A lone arginine stands among the largely nonpolar strand residues of this binding site, which also takes in several loops. The target is a VOC domain-containing protein from the Terrabacteria group, and its partner here is a helical minibinder of 65 residues. Every structure below is a computer model, and every effect on binding is predicted from such models, not measured.

Target sequence: MTTLKFHHIGRPVSLATIADNPATKYSSLFDMYSLDQQNDLTIPIELHAFGPNCSLDPLIQEQFHVAFTVDDIETALQGQEIIMSLYEPFKGYRCAMVLENGQPVELIETSLSEREIWGDGIFRNSVLYPDGDQR

Starting binder sequence: MDRESAEEAVKGLEELLEDAKRDPKLRPSAANLIAFALRLITDDEDLRRRIRELYREIMEEIRRQ

The two are predicted to dock like this:
Amino acid sequence: MTTLKFHHIGRPVSLATIADNPATKYSSLFDMYSLDQQNDLTIPIELHAFGPNCSLDPLIQEQFHVAFTVDDIETALQGQEIIMSLYEPFKGYRCAMVLENGQPVELIETSLSEREIWGDGIFRNSVLYPDGDQR
Amino acid sequence: MDRESAEEAVKGLEELLEDAKRDPKLRPSAANLIAFALRLITDDEDLRRRIRELYREIMEEIRRQ
């Protein structure tokens, strides 16, 4: 297995939990709401709520996921059970999700800095946020 | 996985355990992630002890359901 570097935990929440937060981002690609939670811990936590039209695997919608960066995502995906196919949500950032022993795992290959990943993603013209080109 | 990365993961597990106690439907998912972490973190016995304690705690919550 490729060397893994822990990146974040994805935490499913109800829409009511994050709907009124002005920083919550919406993806029409997945009918999914995301909020990057700042906290006193050293670990980023990303909250997700899902609309009724979400196309993602039910396991992704219902369970925590753990995300790691890898140096070579195509090598890391060999032999894995893929539950979200490799795609490029942002330029320079590719990801996929796999199921390892019943645990959803996100794998990320990126040249972006943490500031670029966690910053103003909603204002970038991107595959994940096609409606969010706002400055 | 380096030690800083593993410590961050364990702190995240401690936080999600408290969420899972409040939401019974998340308890199996929390247990799976805690068990997954124990398979990844193999060479820091203090962290492994903390993860095993979290696993015992969540499994006790599941058993009480």
């Amino acid at each position: 297995m490729t060397t893994l570097k822990f990146h974040h935990i994805g935490r499913p929440v109800s829409l009511a939990t994050i709907a009124d937060n002005p920083a919550t981002k919406y993806s029409s690609l997945f009918d999914m709401y995301s909020l990057d939670q700042q906290n006193d811990l050293t670990i980023p936590i990303e909250l997700h709520a899902f609309g009724p039209n979400c196309s993602l695997d039910p396991l992704i919608q219902e369970q925590f996921h753990v995300a790691f960066t890898v140096d070579d995502i195509e090598t890391a995906l060999q032999g894995q059970e893929i539950i979200m196919s490799l795609y490029e949500p942002f330029k320079g950032y590719r990801c996929a999700m796999v199921l390892e022993n019943g645990q959803p795992v996100e794998l990320i290959e990126t040249s972006l800095s943490e500031r670029e990943i966690w910053g103003d993603g909603i204002f970038r013209n991107s595959v994940l946020y096609p409606d969010g080109d706002q400055r | 996985m380096d030690r800083e990365s593993a410590e961050e993961a364990v702190k995240g597990l401690e936080e999600l355990l408290e969420d899972a106690k409040r939401d019974p439907k998340l308890r199996p998912s929390a247990a799976n992630l805690i068990a997954f972490a124990l398979r990844l973190i193999t060479d820091d016995e203090d962290l492994r002890r903390r993860i095993r304690e979290l696993y015992r705690e969540i499994m006790e919550e599941i058993r009480r359901q």

Each mutant is made from the incumbent, the best design so far, and compared with it. Replacements are always in the binder, and target residues are identified as such.

## Mutant 1: F36L and L40F

Do F36L and L40F together impair binding to the target?

Prediction: Yes, binding is severely impaired, and the starting design stays. On helix 2, the binder's F36 lies against target V66, F68, E100, Q103 and V105, while its L40 meets target L4 and F68. With the two exchanged, the model finds no reliable placement for the binder. The site may need the ring and the smaller leucine in their original order, though neither replacement can be blamed alone.

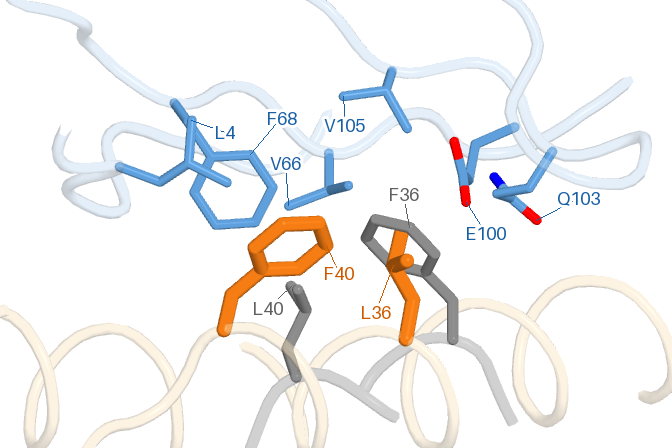
F36L and L40F, with old side chains in gray, new ones in orange, and target L4, V66, F68, E100, Q103 and V105 in blue. Dashes in these pictures mark polar contacts in a single prediction; the text follows the consensus of the predictions, so the two can differ.

## Mutant 2: N32L

Does N32L raise binding?

Prediction: It doesn't; it lowers it sharply and is dropped. N32, on binder helix 2, only grazes target G102 and Q103, and the mutant has no dependable bound structure. So light a contact hardly explains the loss, although this spot may prefer a polar side chain.

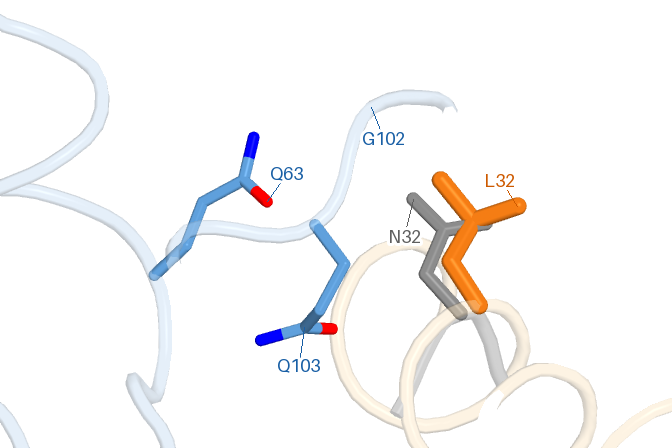
N32L laid onto the incumbent's pose, beside target Q63, G102 and Q103.

## Mutant 3: L33Y

Is binding to the target preserved in the L33Y mutant?

Prediction: No, it is greatly reduced, so leucine stays. L33, on binder helix 2, rests on target V66 and Q103, with a backbone hydrogen bond to the latter. The tyrosine mutant cannot be placed with confidence, perhaps because its long ring outgrows the space.

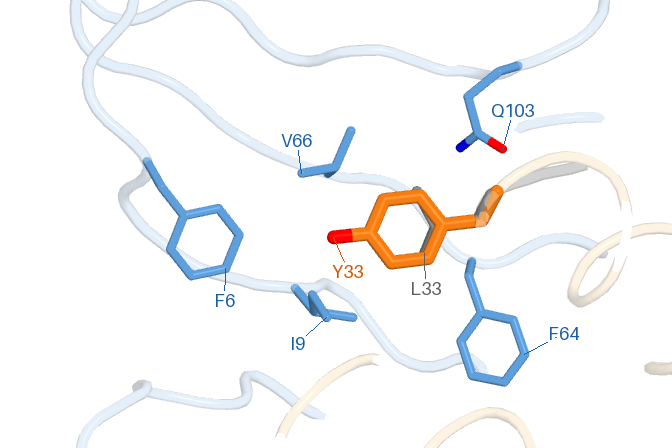
L33Y overlaid on the incumbent's pose, with target F6, I9, F64, V66 and Q103.

## Mutant 4: E8K

Might the E8K mutant be expected to bind the target more poorly?

Prediction: No; it should bind far better, and it becomes the incumbent. E8, on binder helix 1, lies against target F6, T42 and I43. Lysine keeps target F6 and I43 without adding a partner, so the contacts do not explain the gain. Since the target is acidic overall, reversing the charge may improve longer-range attraction.

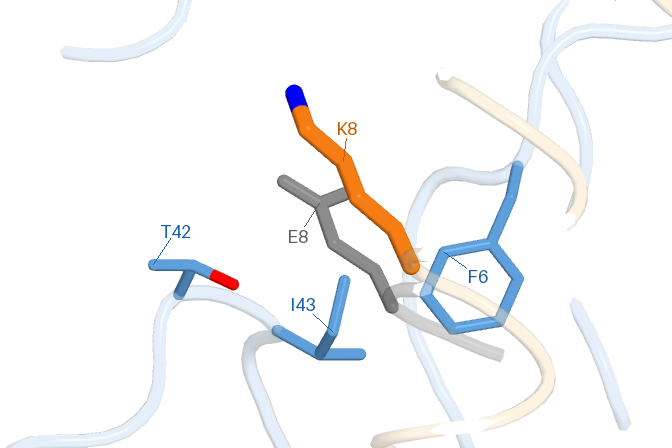
E8K beside target F6, T42 and I43.

## Mutant 5: S5F

What is S5F likely to do to binding?

Prediction: Likely diminish it greatly, so serine is kept. Near the start of binder helix 1, S5 hydrogen-bonds to the backbone of target F6. The mutant yields no convincing complex. A phenyl ring cannot make that bond and may be too bulky so close to the target's strand.

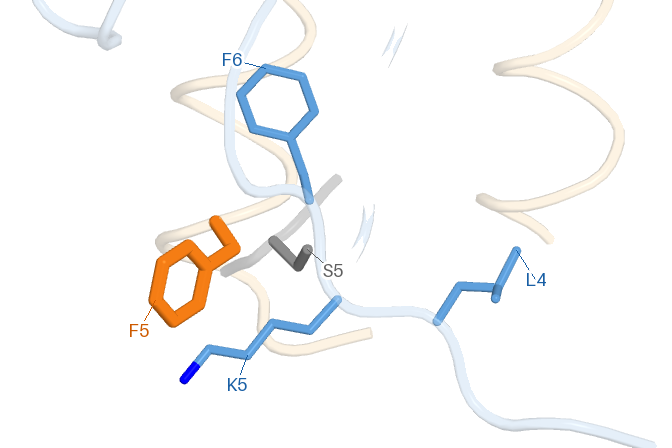
S5F with target L4, K5 and F6.

## Mutant 6: A9F

Would one anticipate the A9F mutant to bind less well than the incumbent?

Prediction: No; one would anticipate better binding, and A9F is carried forward with E8K. Alanine at this helix 1 position reaches only target F6. Phenylalanine also reaches target I9, V66 and F68, and the binder's S5 gains a contact with target K5. The ring probably covers nonpolar strand surface that a methyl group leaves open.

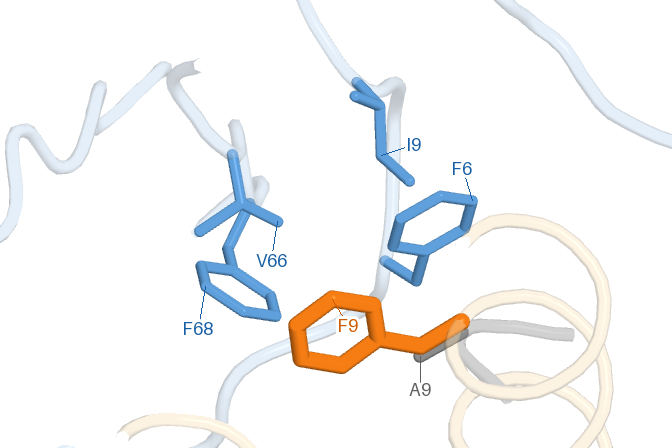
A9F among target F6, I9, V66 and F68.

## Mutant 7: D19P and R39F

Do D19P and R39F impair binding?

Prediction: No; binding is left about intact, and the incumbent stands. Binder D19 on helix 1 forms a salt bridge with target R11, and binder R39 on helix 2 forms one with target E100. Proline still touches target R11, phenylalanine merely brushes target E100 and N101, and binder F36 loses target F68. The salt bridges seem to add little, perhaps because water competes for these charges, though the pair could mask opposing effects.

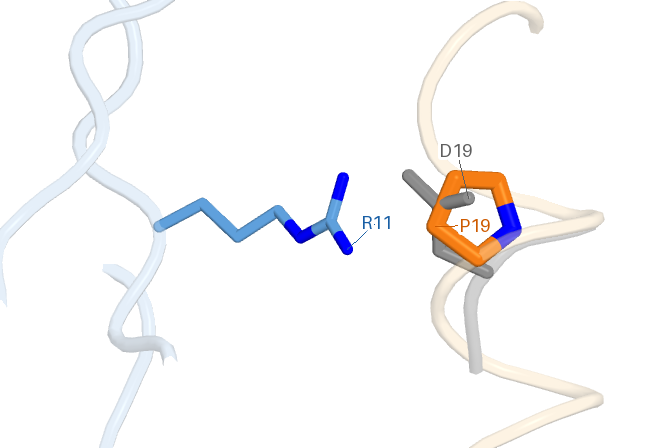
D19P next to target R11.

## Mutant 8: D19N

Does D19N raise binding?

Prediction: It doesn't; binding is flat, and aspartate stays. Asparagine still lies against target R11, exchanging the salt bridge for a hydrogen bond. Elsewhere, binder S5 loses its packing against target F6, and binder F9 loses target I9. This single replacement suggests that the arginine does not need an acidic partner.

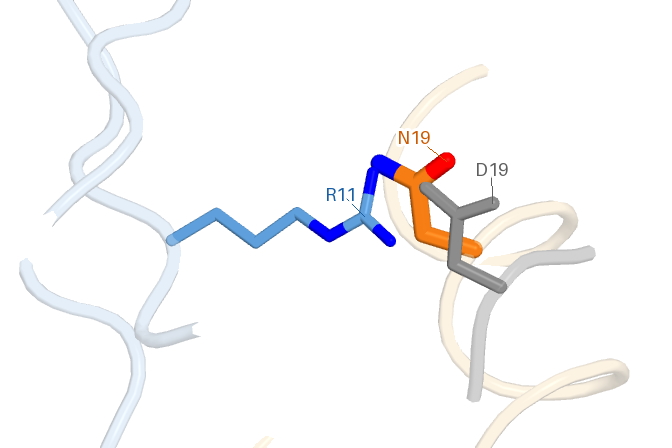
D19N next to target R11.

## Mutant 9: K8R

Is binding preserved in the K8R mutant?

Prediction: Yes, essentially preserved, and lysine is retained. In the incumbent, K8 touches target F6. Arginine contacts target F6 and I43 and hydrogen-bonds to the former's backbone, while binder S5 stops packing against target F6. The added bond brings no clear benefit, consistent with the shared positive charge being what matters.

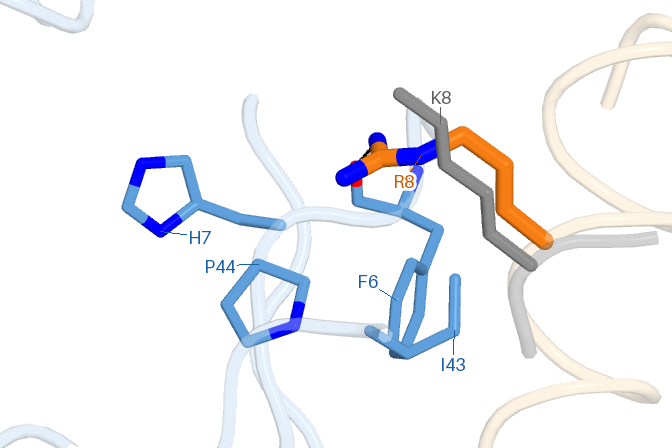
K8R with target F6, H7, I43 and P44.

## Mutant 10: F9Y

Might the F9Y mutant be expected to bind more poorly?

Prediction: No; binding should be similar, so the incumbent remains. Tyrosine keeps phenylalanine's contacts with target F6, V66 and F68 but misses target I9. The ring apparently covers much the same patch, and its hydroxyl is tolerated without reward.

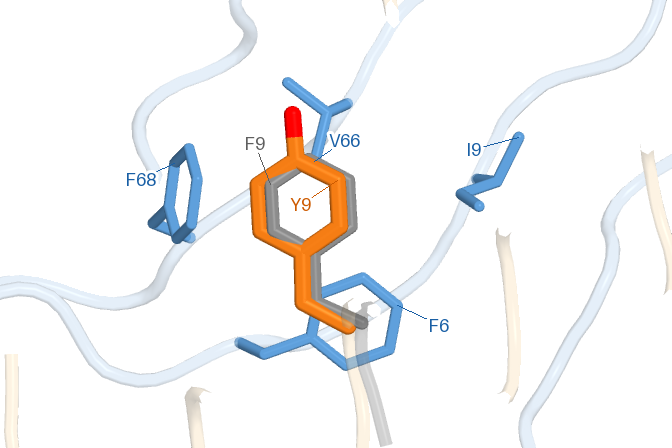
F9Y among target F6, I9, V66 and F68.

## Mutant 11: L26K

What is L26K likely to do to binding?

Prediction: Likely nothing, and it is not adopted. Leucine and lysine at this helix 2 position both lean on target F64, and in the mutant binder L16 also meets target R11. Lysine's hydrocarbon stem can plausibly stand in for leucine while its charge stays in water.

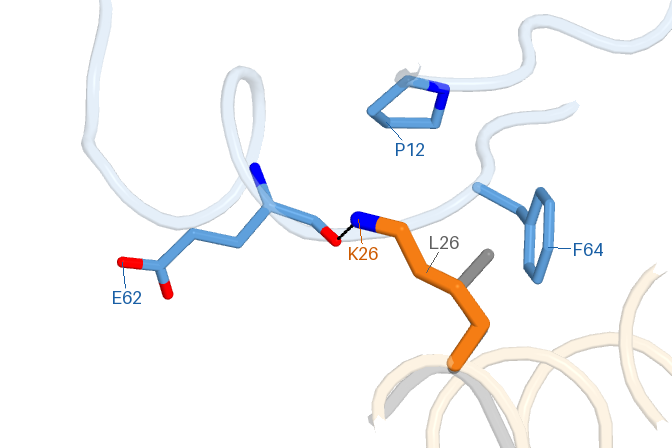
L26K near target P12, E62 and F64.

## Mutant 12: L33Y

With E8K and A9F in place, would one anticipate the L33Y mutant to bind less well than the incumbent?

Prediction: Yes, much weaker binding is anticipated, and leucine again stays. Here binder L33 contacts target F64, V66 and Q103. Tyrosine keeps these, adds target H65, and hydrogen-bonds to the backbones of target F64 and P104, but the backbone bond to target Q103 disappears.

Other contacts shift too. Binder D19 gains target F64, and binder S29 and N32 gain target Q103, while binder S5, F9 and A30 lose packing against target F6, I9 and F64, respectively. The larger ring probably disturbs how both helices sit, a cost that new hydrogen bonds need not repay.

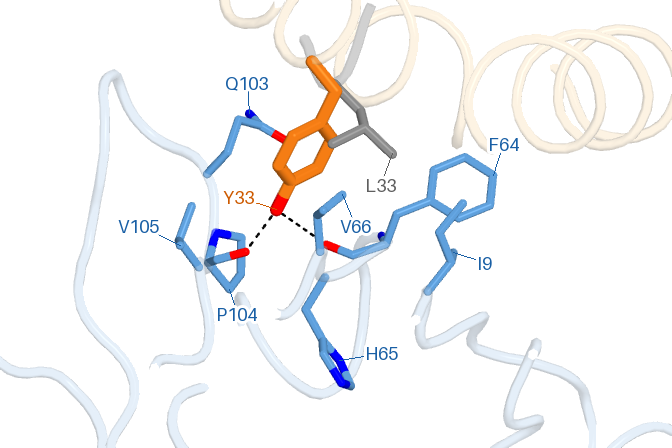
L33Y with target I9, F64, H65, V66, Q103, P104 and V105.

## Mutant 13: E15I and L16V

Do E15I and L16V impair binding?

Prediction: No, they improve it, and both join the incumbent. On binder helix 1, E15 touches only target I45, whereas isoleucine meets target N39, L41, I43 and I45. Next door, valine retains leucine's contacts with target I9 and F64. A branched hydrocarbon plausibly suits the mostly nonpolar patch better than glutamate does, but neither replacement is tested alone, so the credit belongs to the pair.

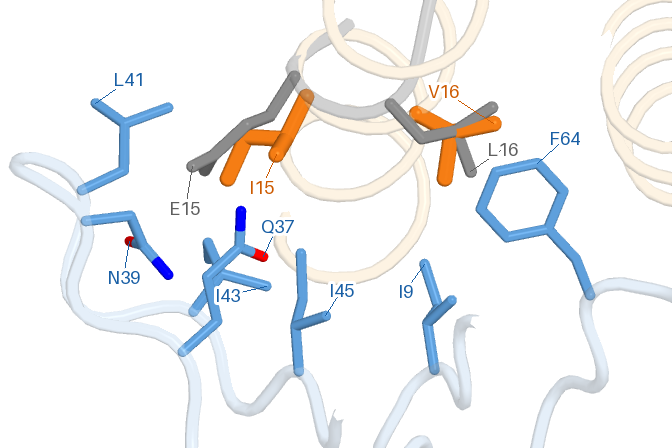
E15I and L16V with target I9, Q37, N39, L41, I43, I45 and F64.

## Mutant 14: A30M

Does A30M raise binding?

Prediction: It doesn't; binding is about level, and alanine stays. Both side chains reach only target F64 from helix 2. Elsewhere, binder K11 gains target L41, binder V16 gains target I45, and binder D19 hydrogen-bonds to target Q37. There seems to be room for methionine, but the extra contacts bring no predicted advantage.

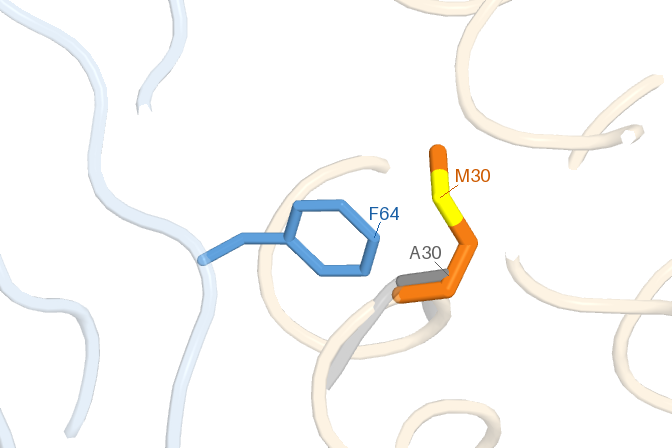
A30M beside target F64.

## Mutant 15: A37G

Is binding preserved in the A37G mutant?

Prediction: Yes, essentially preserved, leaving the incumbent in place. Neither residue at this helix 2 position touches the target consistently. Binder S5 loses its packing against target F6, and binder F9 loses target I9 and F68. Glycine tends to loosen helices, but no clear cost appears here.

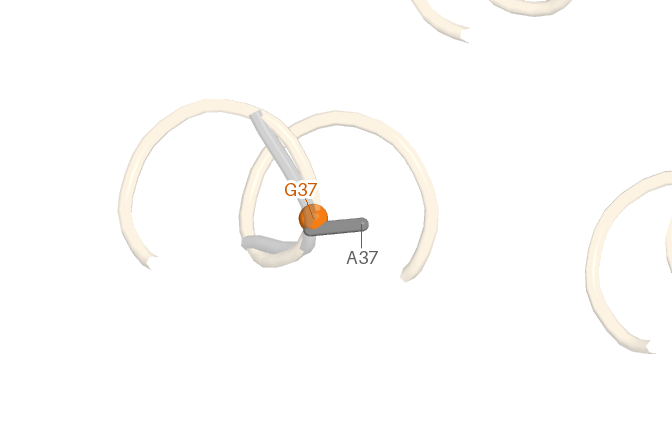
A37G, with no target residue near enough to draw.

## Mutant 16: K11S

Might the K11S mutant be expected to bind more poorly?

Prediction: No; binding should be similar, and lysine is kept. On helix 1, serine touches target I43 just as lysine does, although binder K8 loses its own contact with that residue. Neither length nor charge seems important at binder position 11.

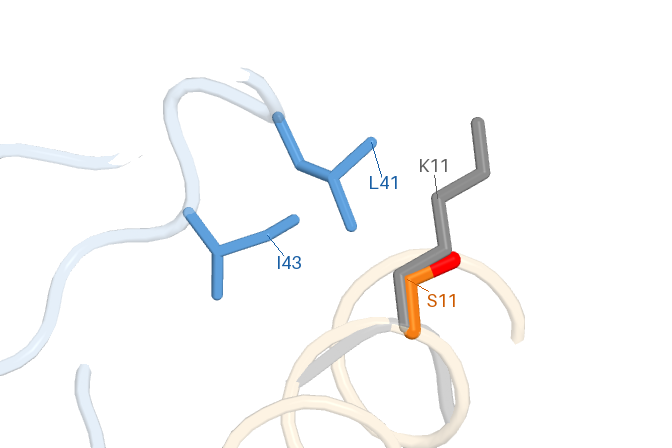
K11S near target L41 and I43.

## Mutant 17: F9L and N32R

What are F9L and N32R likely to do to binding?

Prediction: Likely nothing overall, so neither is adopted. Leucine keeps target F6 but gives up the ring's contacts with target I9, V66 and F68. Arginine preserves the hydrogen bond that binder N32 now makes to the backbone of target G102, adds one to target Q63, and lies against target G102 and Q103. A gain on helix 2 may offset a loss on helix 1, or both replacements may be nearly neutral.

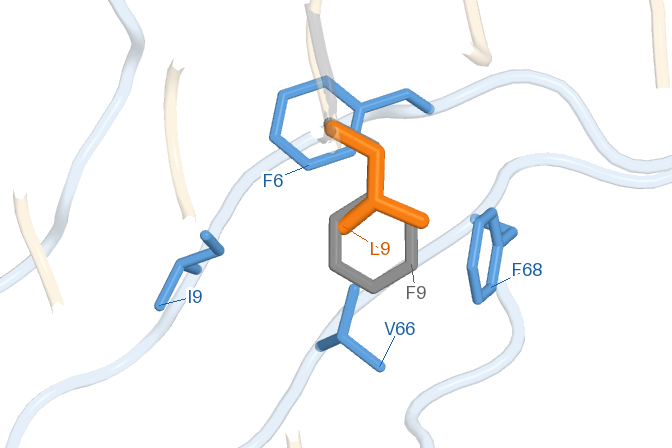
F9L among target F6, I9, V66 and F68.

## Mutant 18: S5Q and E57Q

Would one anticipate the mutant with S5Q and E57Q to bind less well than the incumbent?

Prediction: No, comparable binding is anticipated, and the incumbent holds. Glutamine at binder position 5 keeps target K5 but loses serine's packing and backbone hydrogen bond with target F6. Binder F9 also loses target F68. Position 57, on binder helix 3, makes no lasting target contact with either side chain. The serine's bond thus looks dispensable, suggesting that S5F suffers more from its rigid, nonpolar bulk.

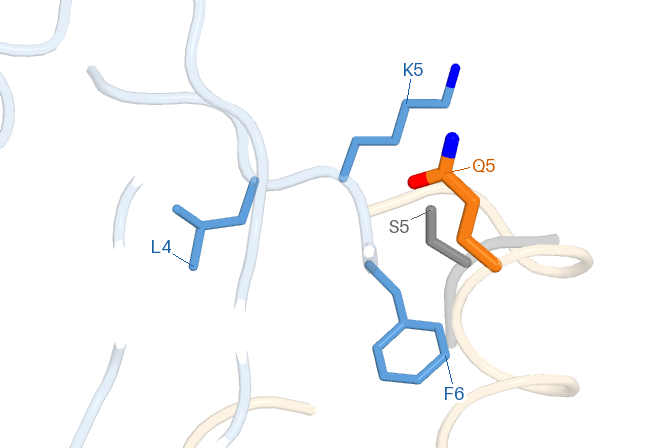
S5Q with target L4, K5 and F6.

## What the target wants

The best design is mutant 13, which carries E8K, A9F, E15I and L16V. It is predicted to bind far better than the start, and its interface is modelled with confidence.

Its sequence: MDRESAEKFVKGLEIVLEDAKRDPKLRPSAANLIAFALRLITDDEDLRRRIRELYREIMEEIRRQ

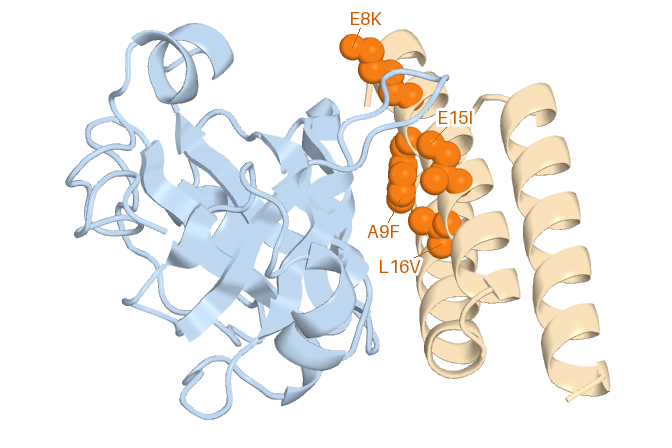
The whole final complex, with the target in pale blue, the binder in pale orange, and the side chains that differ from the start as orange spheres.

The predictions favor two helices laying well-fitted nonpolar side chains across target F6, I9, F64, V66 and F68. On binder helix 1, that means an aromatic ring at position 9, with leucine shown to be tolerated only alongside N32R. They also favor lysine or arginine over glutamate at binder position 8, and the binder pair I15 and V16, whose isoleucine extends the interface toward target L41 and I43. On binder helix 2, they favor keeping L33, the F36 and L40 arrangement, and a polar hydrogen-bonding residue at position 32.

Binder positions 11, 19, 26, 30 and 37 accept the replacements tried, and even the salt bridge to target R11 appears optional. The changes to avoid, on these predictions, are phenylalanine at binder position 5, leucine at 32, tyrosine at 33, and exchanging the side chains at 36 and 40.